# Designing a nanobody against the thioesterase THEM4

The target is acyl-coenzyme A thioesterase THEM4 from Candidatus Cloacimonadota, possibly a single domain of it.

Target sequence: MENKEYQKCFVCGKENPIGLKVDFSLDDSGNATAKLMIASDYEGYPGVVHGGIISTLLDEAMAKAVFALGKAAFTANMSLKYRRQLSSNTPVTLEGRITTDRGRFIKTAATIFDDDGIYAEAEALFVLPRK

Starting nanobody: QVQLQESGGGLVQPGGSLRLSCIASGRTSGLTWFGWFRQVPGKERTFVSGINEIIGELYYVNSVKGRFTISRDRAKNTVYLQMNSLKPEDTAVYYCAAFDEDDAYYYWGQGTQVTVSS

Co-folded model of the target and the binder:
């Protein structure tokens, strides 16, 4: 799969003019992590980050962990739990990890949190398509 | 089916450099990812760096970012890890790995020792 548009990823792409431009790092366990603040431009209710933006961030964190290990897999399903409302411009940490790798089927989890606790969490199944 | 052979390890002083090489042979057409892991005795093998050929991205763990550079010579079926500014905590056995998308399977080399001592 070859695509000039990888630099236009809505979450991490540097060339997406409306992108979130999240800078992911990998820890020694291969977990994807990022520190960020989400601008008020991405609110749903006044002062509160849109739940859809949070879901996009969680999905990308999980995808980064999968891609780092060589799998161009797609999100087949994702379930989210929203725990606390996230105010705009609040410093948070985003983390994604692989929980089970079964070749073509990869289970993942992600959280967005601060020192006081979790704002949201997700689990997902990624699938590596057959040729 | 696929064989991976590492080379380039050795003893080096802190601040020094080494270049690891890994030659892939056999049925290499399905290999879509190449990477390096390392292992300290008594601990689990940990990820260091990788190349995802499908999405065209390079990956580094934070502890090596800015010091290590992964690269590939496709004509030689070889992946390299240039290790600069080496530290004693980089001491480990380094393993080359490749992912075969067709088989959904990882192949591993036998490892090469890197020792950084003052």
């Amino acid at each position: 799969m070859e695509n000039k548009e990888y630099q236009k990823c809505f979450v991490c792409g540097k060339e997406n003019p409306i992108g979130l431009k999240v800078d992911f790092s990998l820890d020694d366990s291969g977990n994807a992590t990022a520190k960020l603040m989400i601008a008020s431009d991405y609110e749903g209710y006044p002062g509160v980050v849109h739940g859809g933006i949070i879901s996009t961030l969680l999905d990308e964190a999980m995808a980064k962990a999968v891609f780092a290990l060589g799998k161009a897999a797609f999100t087949a399903n994702m379930s989210l739990k929203y725990r606390r409302q996230l105010s705009s411009n609040t410093p948070v940490t985003l983390e994604g990890r692989i929980t089970t790798d079964r070749g073509r089927f990869i289970k993942t989890a992600a959280t967005i949190f601060d020192d006081d606790g979790i704002y949201a969490e997700a689990e997902a199944l990624f699938v590596l398509p057959r040729k | 089916q696929v064989q991976l052979q590492e080379s380039g390890g050795g003893l080096v002083q802190p601040g020094g450099s080494l270049r690891l090489s890994c030659i892939a042979s056999g049925r290499t057409s399905g290999l879509t990812w190449f990477g390096w892991f390392r292992q300290v005795p008594g601990k689990e093998r940990t990820f260091v760096s990788g190349i995802n050929e499908i999405i065209g991205e390079l990956y580094y763990v934070n502890s090596v970012k800015g010091r290590f550079t992964i690269s590939r010579d496709r004509a030689k079926n070889t992946v390299y890890l240039q290790m600069n500014s080496l530290k004693p905590e980089d001491t480990a056995v380094y393993y080359c790995a490749a992912f075969d998308e067709d088989d959904a399977y990882y192949y591993w080399g036998q490892g090469t020792q890197v020792t950084v001592s003052s």

The site centers on the target's helix end and following loop, Lys64 to Ala72. Around it lie the N-terminus, the stretch from Ser25 to Asp28, and loops bearing Arg104 and Leu128.

Both chains are numbered sequentially, without an antibody scheme. All structures and outcomes here are computed predictions, judged at the interface rather than measured. Each trial is compared with the template, the best design so far, which begins as the starting nanobody.

## Trial 1: Tyr106 to Gln

What happens when Gln replaces Tyr106 in the binder's CDR3?

Result: The variant ranks far lower. Tyr106 hydrogen-bonds to the backbone of the target's Leu69 and rests against Lys71, whereas Gln yields no reliable complex. Gln can also form hydrogen bonds, so the ring's shape and reach probably matter.

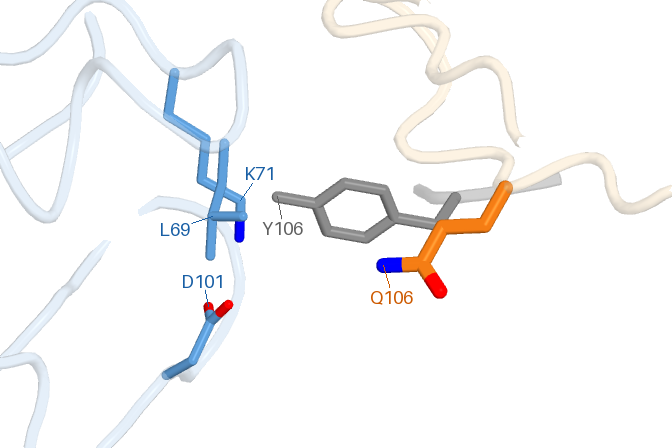
Tyr106 to Gln, with the old side chain gray, the new one orange and the target's Leu69, Lys71 and Asp101 blue. Dashes in these pictures mark polar contacts in a single prediction; a bond that most other predictions lack is treated as absent in the text.

## Trial 2: Trp33 to Pro, Glu57 to Asp, Tyr59 to Phe

How does the binder take Pro33 in CDR1 together with Asp57 and Phe59 in CDR2?

Result: The predicted effect is strongly negative. In the template, Trp33 hydrogen-bonds to the target's Ala68 backbone and covers Leu69 and Gly70. Glu57 forms a salt bridge with the target's Lys64, and Tyr59 lies against its Leu26, Phe67 and Ala68. The variant cannot be placed with confidence, and no single substitution can be blamed.

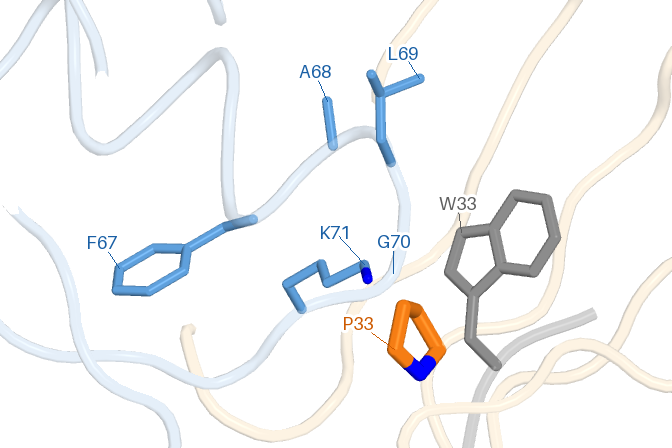
Trp33 to Pro, beside target residues Phe67 to Lys71.

## Trial 3: Ile55 to Phe

What does an aromatic ring do at position 55 in CDR2?

Result: The rank is about the same. Ile55 contacts the target's Tyr6 and Phe67, while Phe only grazes Tyr6. The binder's Asn52 and Ile54 also lose their holds on the target's Phe67 backbone and Ala72, suggesting that these contacts contribute little.

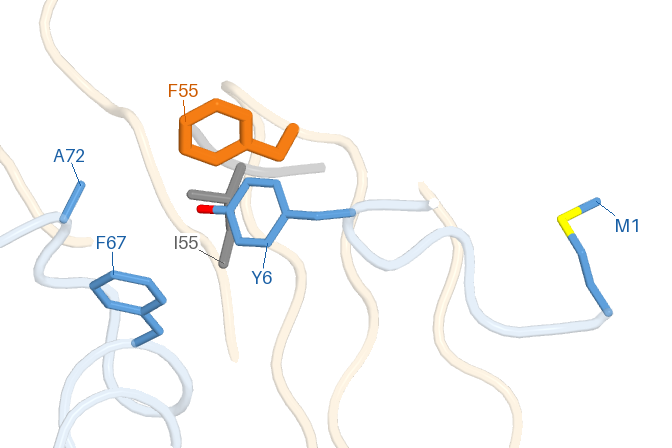
Ile55 to Phe, with the target's Met1, Tyr6, Phe67 and Ala72.

## Trial 4: Tyr59 to Pro

How does Pro compare with Tyr at position 59 in CDR2?

Result: It comes out far behind in the prediction. Tyr59 spans the target's Leu26, Phe67 and Ala68, but with Pro no dependable binding arrangement emerges. Proline restricts the backbone and lacks an amide hydrogen, so it may distort this part of the binder.

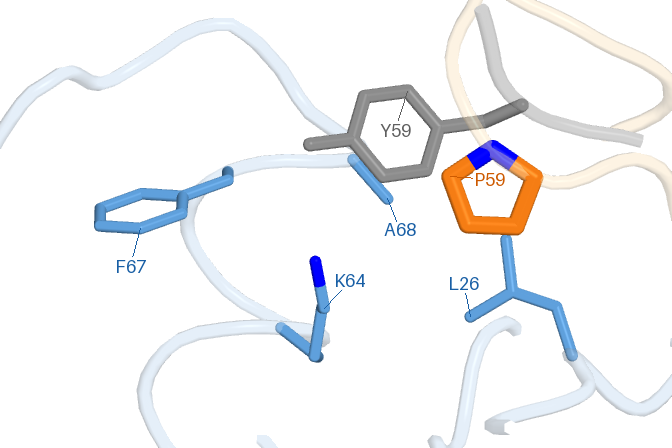
Tyr59 to Pro, laid onto the earlier design's pose, with the target's Leu26, Lys64, Phe67 and Ala68.

## Trial 5: Glu101 to Gln

What follows from removing the charge at position 101 in CDR3?

Result: The predicted effect is positive. Glu101 uses its backbone to hydrogen-bond to the target's Arg104, and touches Leu128. Gln retains the Leu128 contact but now lies against the target's Ala72 and hydrogen-bonds to its backbone.

An amide can donate a hydrogen bond, which a carboxylate cannot, and is easier to bury beside nonpolar groups. Either may explain the gain. This variant becomes the template.

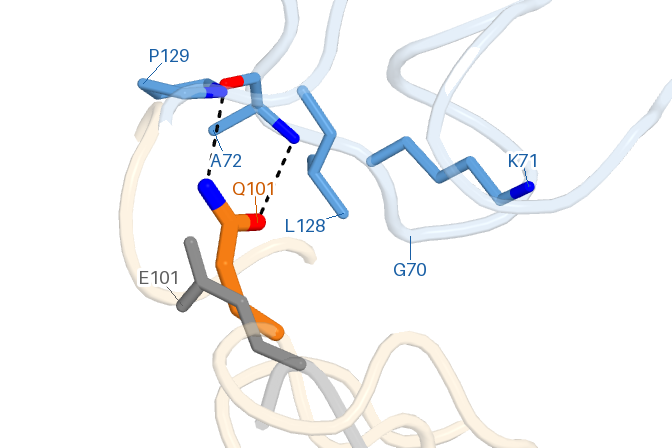
Glu101 to Gln, with the target's Gly70, Lys71, Ala72, Leu128 and Pro129.

## Trial 6: Thr32 to Arg

What does a long, positive side chain do at position 32 in CDR1?

Result: The predicted effect is neutral. Thr32 only brushes the target's Gly70, and Arg finds no lasting partner. Salt bridges from the binder's Lys65 and Asp102 to the target's Asp23 and Lys131 disappear without evident cost. The template stays.

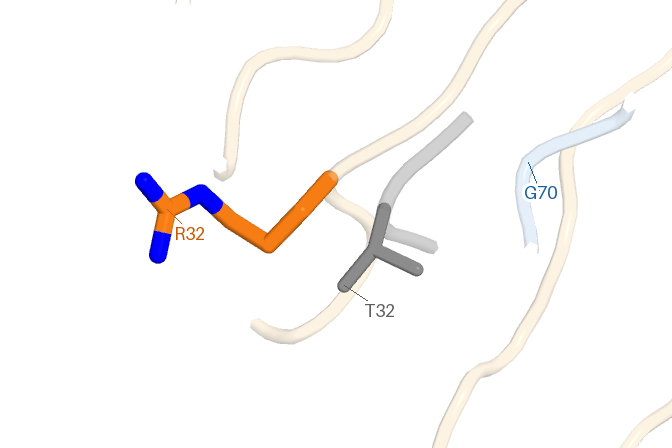
Thr32 to Arg, near the target's Gly70.

## Trial 7: Ile55 to Phe, Gly56 to Arg, Tyr59 to Asn

How does CDR2 fare with Phe55, Arg56 and Asn59 together?

Result: The combination is superior by the score. Phe55 keeps Ile's contacts with the target's Phe67 and Ala72 but leaves Tyr6. Where Gly56 bonds backbone to backbone with the target's Asn3, Arg56 does so with Tyr6 and also leans on it. Asn59 keeps the target's Leu26 and Ala68 but releases Phe67.

In the framework, Asn62 and Ser63 gain hydrogen bonds involving the target's Leu26 and Asp28, while Asn62 loses its bond to Ser25. Phe55 alone is neutral in trial 3, but credit cannot be assigned here. All three substitutions enter the template.

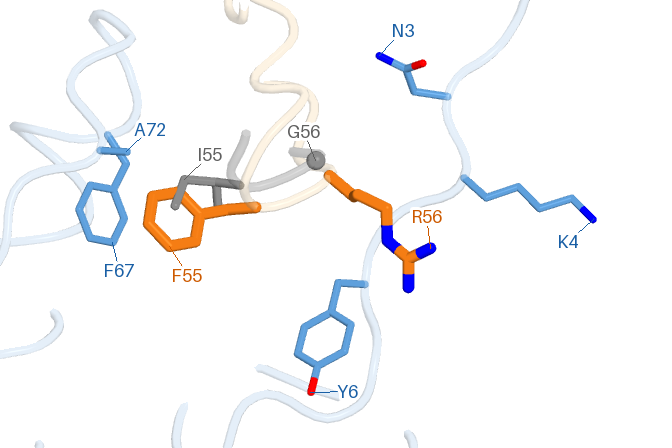
Ile55 to Phe and Gly56 to Arg, with the target's Asn3, Lys4, Tyr6, Phe67 and Ala72.

## Trial 8: Trp33 to Gly

What happens when position 33 in CDR1 has no side chain?

Result: The design ranks lower. Trp33 covers the target's Ala68 to Gly70 and bonds to the Ala68 backbone, whereas Gly scarcely reaches Gly70. The binder's Asn52 picks up contacts with the target's Gly70 and Lys71, apparently too little to replace the ring's broad surface.

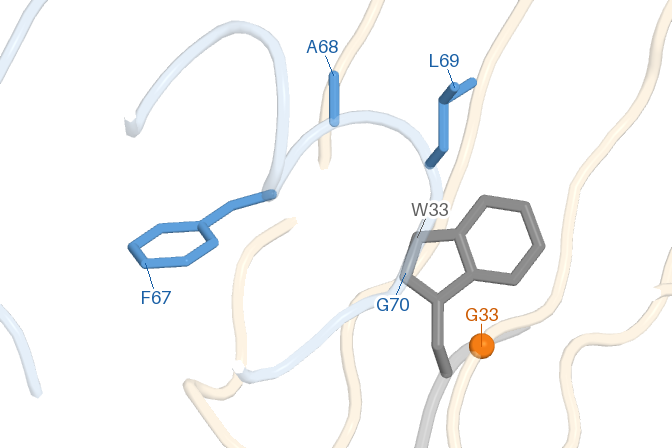
Trp33 to Gly, beside target residues Phe67 to Gly70.

## Trial 9: Tyr106 to Trp

How does a larger ring compare at position 106 in CDR3?

Result: It is far inferior by the score. Trp touches the target's Leu69 and Gly70 but gives up Tyr's hydrogen bond to the Leu69 backbone and its contact with Lys71. The binder's Trp33 also loses its Ala68 bond and Leu69 contact. Together with trial 1, this suggests that the site needs Tyr's particular pairing of ring and hydroxyl.

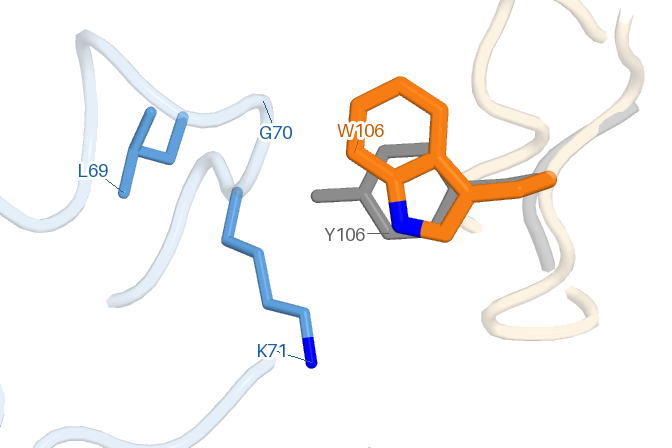
Tyr106 to Trp, with the target's Leu69, Gly70 and Lys71.

## Trial 10: Trp33 to Leu

What about an aliphatic side chain at position 33 in CDR1?

Result: The two come out about level in the prediction. Of Trp's contacts, Leu keeps only the target's Leu69. The binder's Thr32 gains a hydrogen bond to the target's Gly70 backbone, and Ile54 meets Gly70 and Lys71, while Glu57 loses its salt bridge to Lys64. Given the Gly result, nonpolar bulk against Leu69 seems more important than Trp's hydrogen bond. The template keeps Trp33.

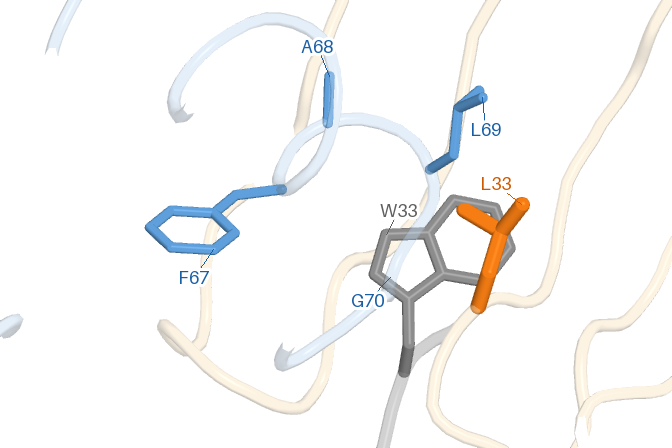
Trp33 to Leu, beside target residues Phe67 to Gly70.

## Trial 11: Ile51 to Val

What comes of shortening Ile51 in CDR2 to Val?

Result: The rank hardly moves. Ile51 has only a glancing contact with the target's Asn3, and Val has no consistent one, so there is probably little to lose. The template is unchanged.

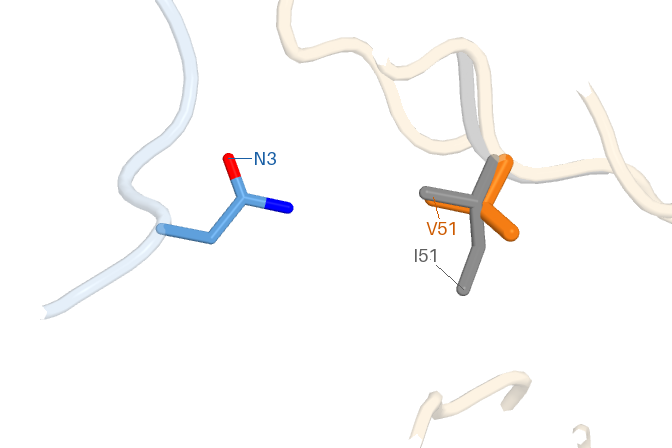
Ile51 to Val, near the target's Asn3.

## Trial 12: Phe99 to Ile

How does a branched side chain compare with the ring at position 99 in CDR3?

Result: They are about equal by the score. Ile still sits against the target's Gly70 and Lys71 but no longer reaches Leu128. The binder's Gln101 loses its bond to the target's Ala72 and Tyr106 its Lys71 contact, while Ala104 gains a backbone hydrogen bond to Lys71, perhaps compensating. Phe99 remains in the template.

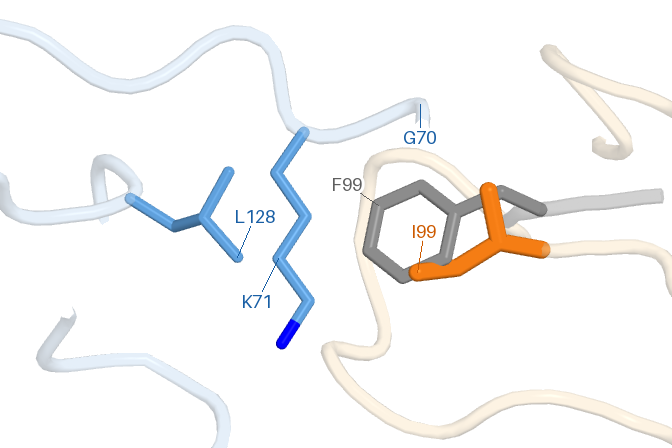
Phe99 to Ile, with the target's Gly70, Lys71 and Leu128.

## Trial 13: Phe55 to Thr

What does a small, polar residue do at position 55 in CDR2?

Result: It comes out ahead in the prediction. Phe55 rests on the target's Phe67 and Ala72, whereas Thr only skims Lys4 and Glu5. The binder's Phe47, Asn52 and Ile54 lose contacts too, and its Glu57 ends up near the like charge of the target's Glu5.

These contacts do not explain the gain, although Thr may suit the polar N-terminus better than a hydrophobic side chain does. Thr55 joins the template.

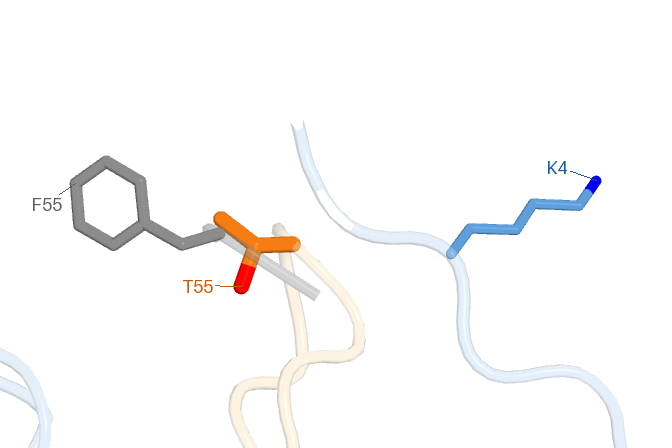
Phe55 to Thr, with the old binder laid onto the new pose near the target's Lys4.

## Trial 14: Asn59 to Tyr

What happens when position 59 in CDR2 returns to its original Tyr?

Result: The predicted effect is negative. Tyr keeps Asn's contacts with the target's Leu26 and Ala68 and adds Phe67. The binder's Phe47 also regains the target's Ala68, and Glu57 its salt bridge to Lys64.

Contacts alone would suggest the opposite outcome. Still, this single substitution shows that Asn is preferred in this template, hinting that it also helps in trial 7.

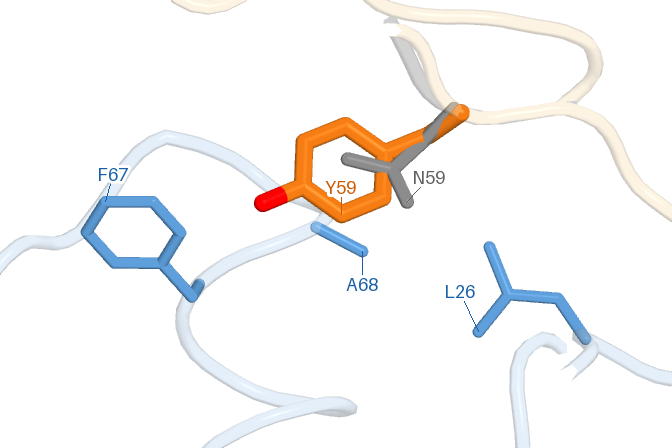
Asn59 to Tyr, with the target's Leu26, Phe67 and Ala68.

## Trial 15: Trp33 to Gly

How does Gly33 in CDR1 fare now that Thr55 is present?

Result: The variant ranks far lower. Trp's bond to the target's Ala68 goes, and its cover of Leu69 and Gly70 dwindles to a faint touch. The binder's Thr32 and Asn52 gain hydrogen bonds nearby, but Asn62 and Ser63 lose bonds to the target's Leu26 and Asp28. Again, polar contacts seem unable to replace nonpolar bulk here.

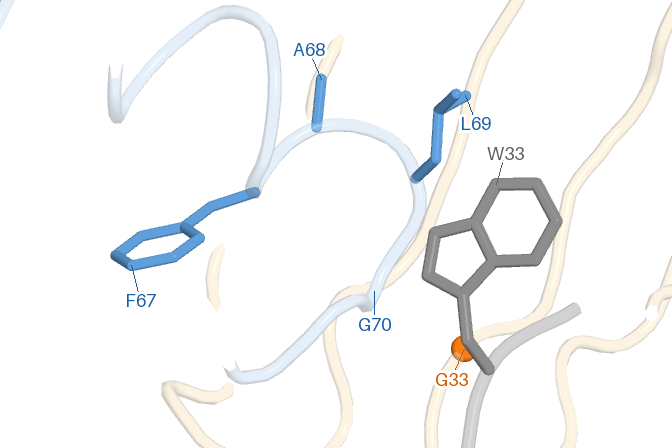
Trp33 to Gly, with the target's Phe67, Ala68, Leu69 and Gly70.

## Trial 16: Glu57 to Ile

What does a nonpolar residue do at position 57 in CDR2?

Result: The prediction shows essentially no change. Glu57 touches the target's Glu5 despite their shared charge, and Ile keeps the contact without that charge. Any repulsion appears to cost little, perhaps because water screens it. Glu57 stays.

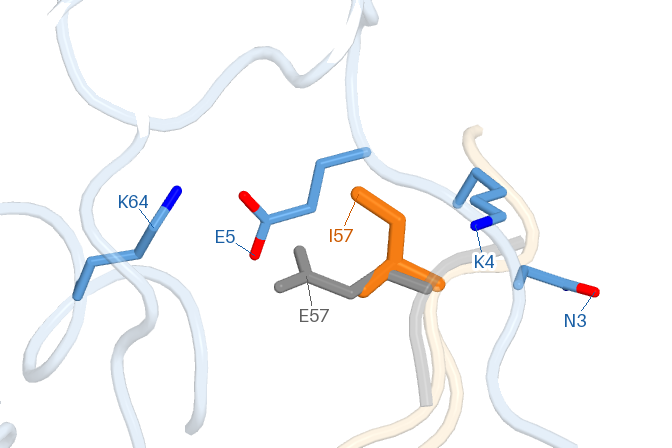
Glu57 to Ile, with the target's Asn3, Lys4, Glu5 and Lys64.

## What this target wants from a binder

The best design comes from trial 13 and carries Thr55, Arg56, Asn59 and Gln101. It ranks far higher than the start, with a confidently predicted interface.

Final nanobody: QVQLQESGGGLVQPGGSLRLSCIASGRTSGLTWFGWFRQVPGKERTFVSGINEITRELNYVNSVKGRFTISRDRAKNTVYLQMNSLKPEDTAVYYCAAFDQDDAYYYWGQGTQVTVSS

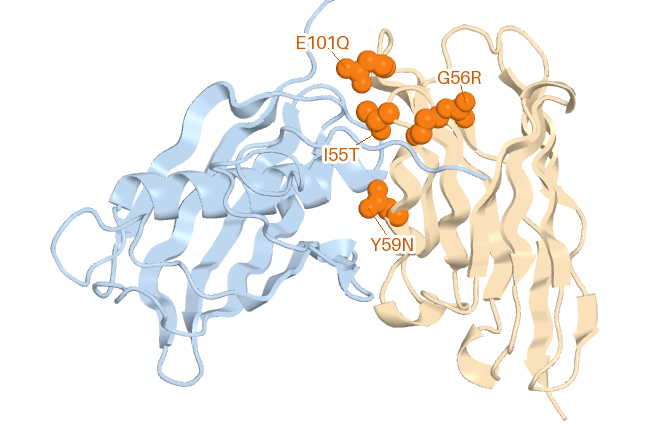
The final complex, with the target pale blue, the binder pale orange and side chains that differ from the start as orange spheres.

The predictions favor a binder that surrounds the target's Ala68 to Ala72, covering its nonpolar surface and hydrogen-bonding to its backbone. That means Tyr at binder position 106, a bulky nonpolar residue such as Trp or Leu at 33, Phe or Ile at 99, and neutral Gln over Glu at 101.

In CDR2 they favor the smaller, polar Thr55 and Asn59. Arg56 is never tested alone and has no steady contact in the final model. Also untested are framework Phe37 and Phe47 against the target's Leu69, Val61 to Ser63 along its Leu26 to Asp28, and CDR3's Asp102 and Ala104 at its Arg104.

The substitutions tried at binder positions 32 and 51, and Ile at 57, make little difference. The predictions argue against Gly at 33, Gln or Trp at 106, and Pro at 59. They also caution against adding contacts for their own sake, since Tyr59 brings more packing and a restored salt bridge yet ranks below Asn.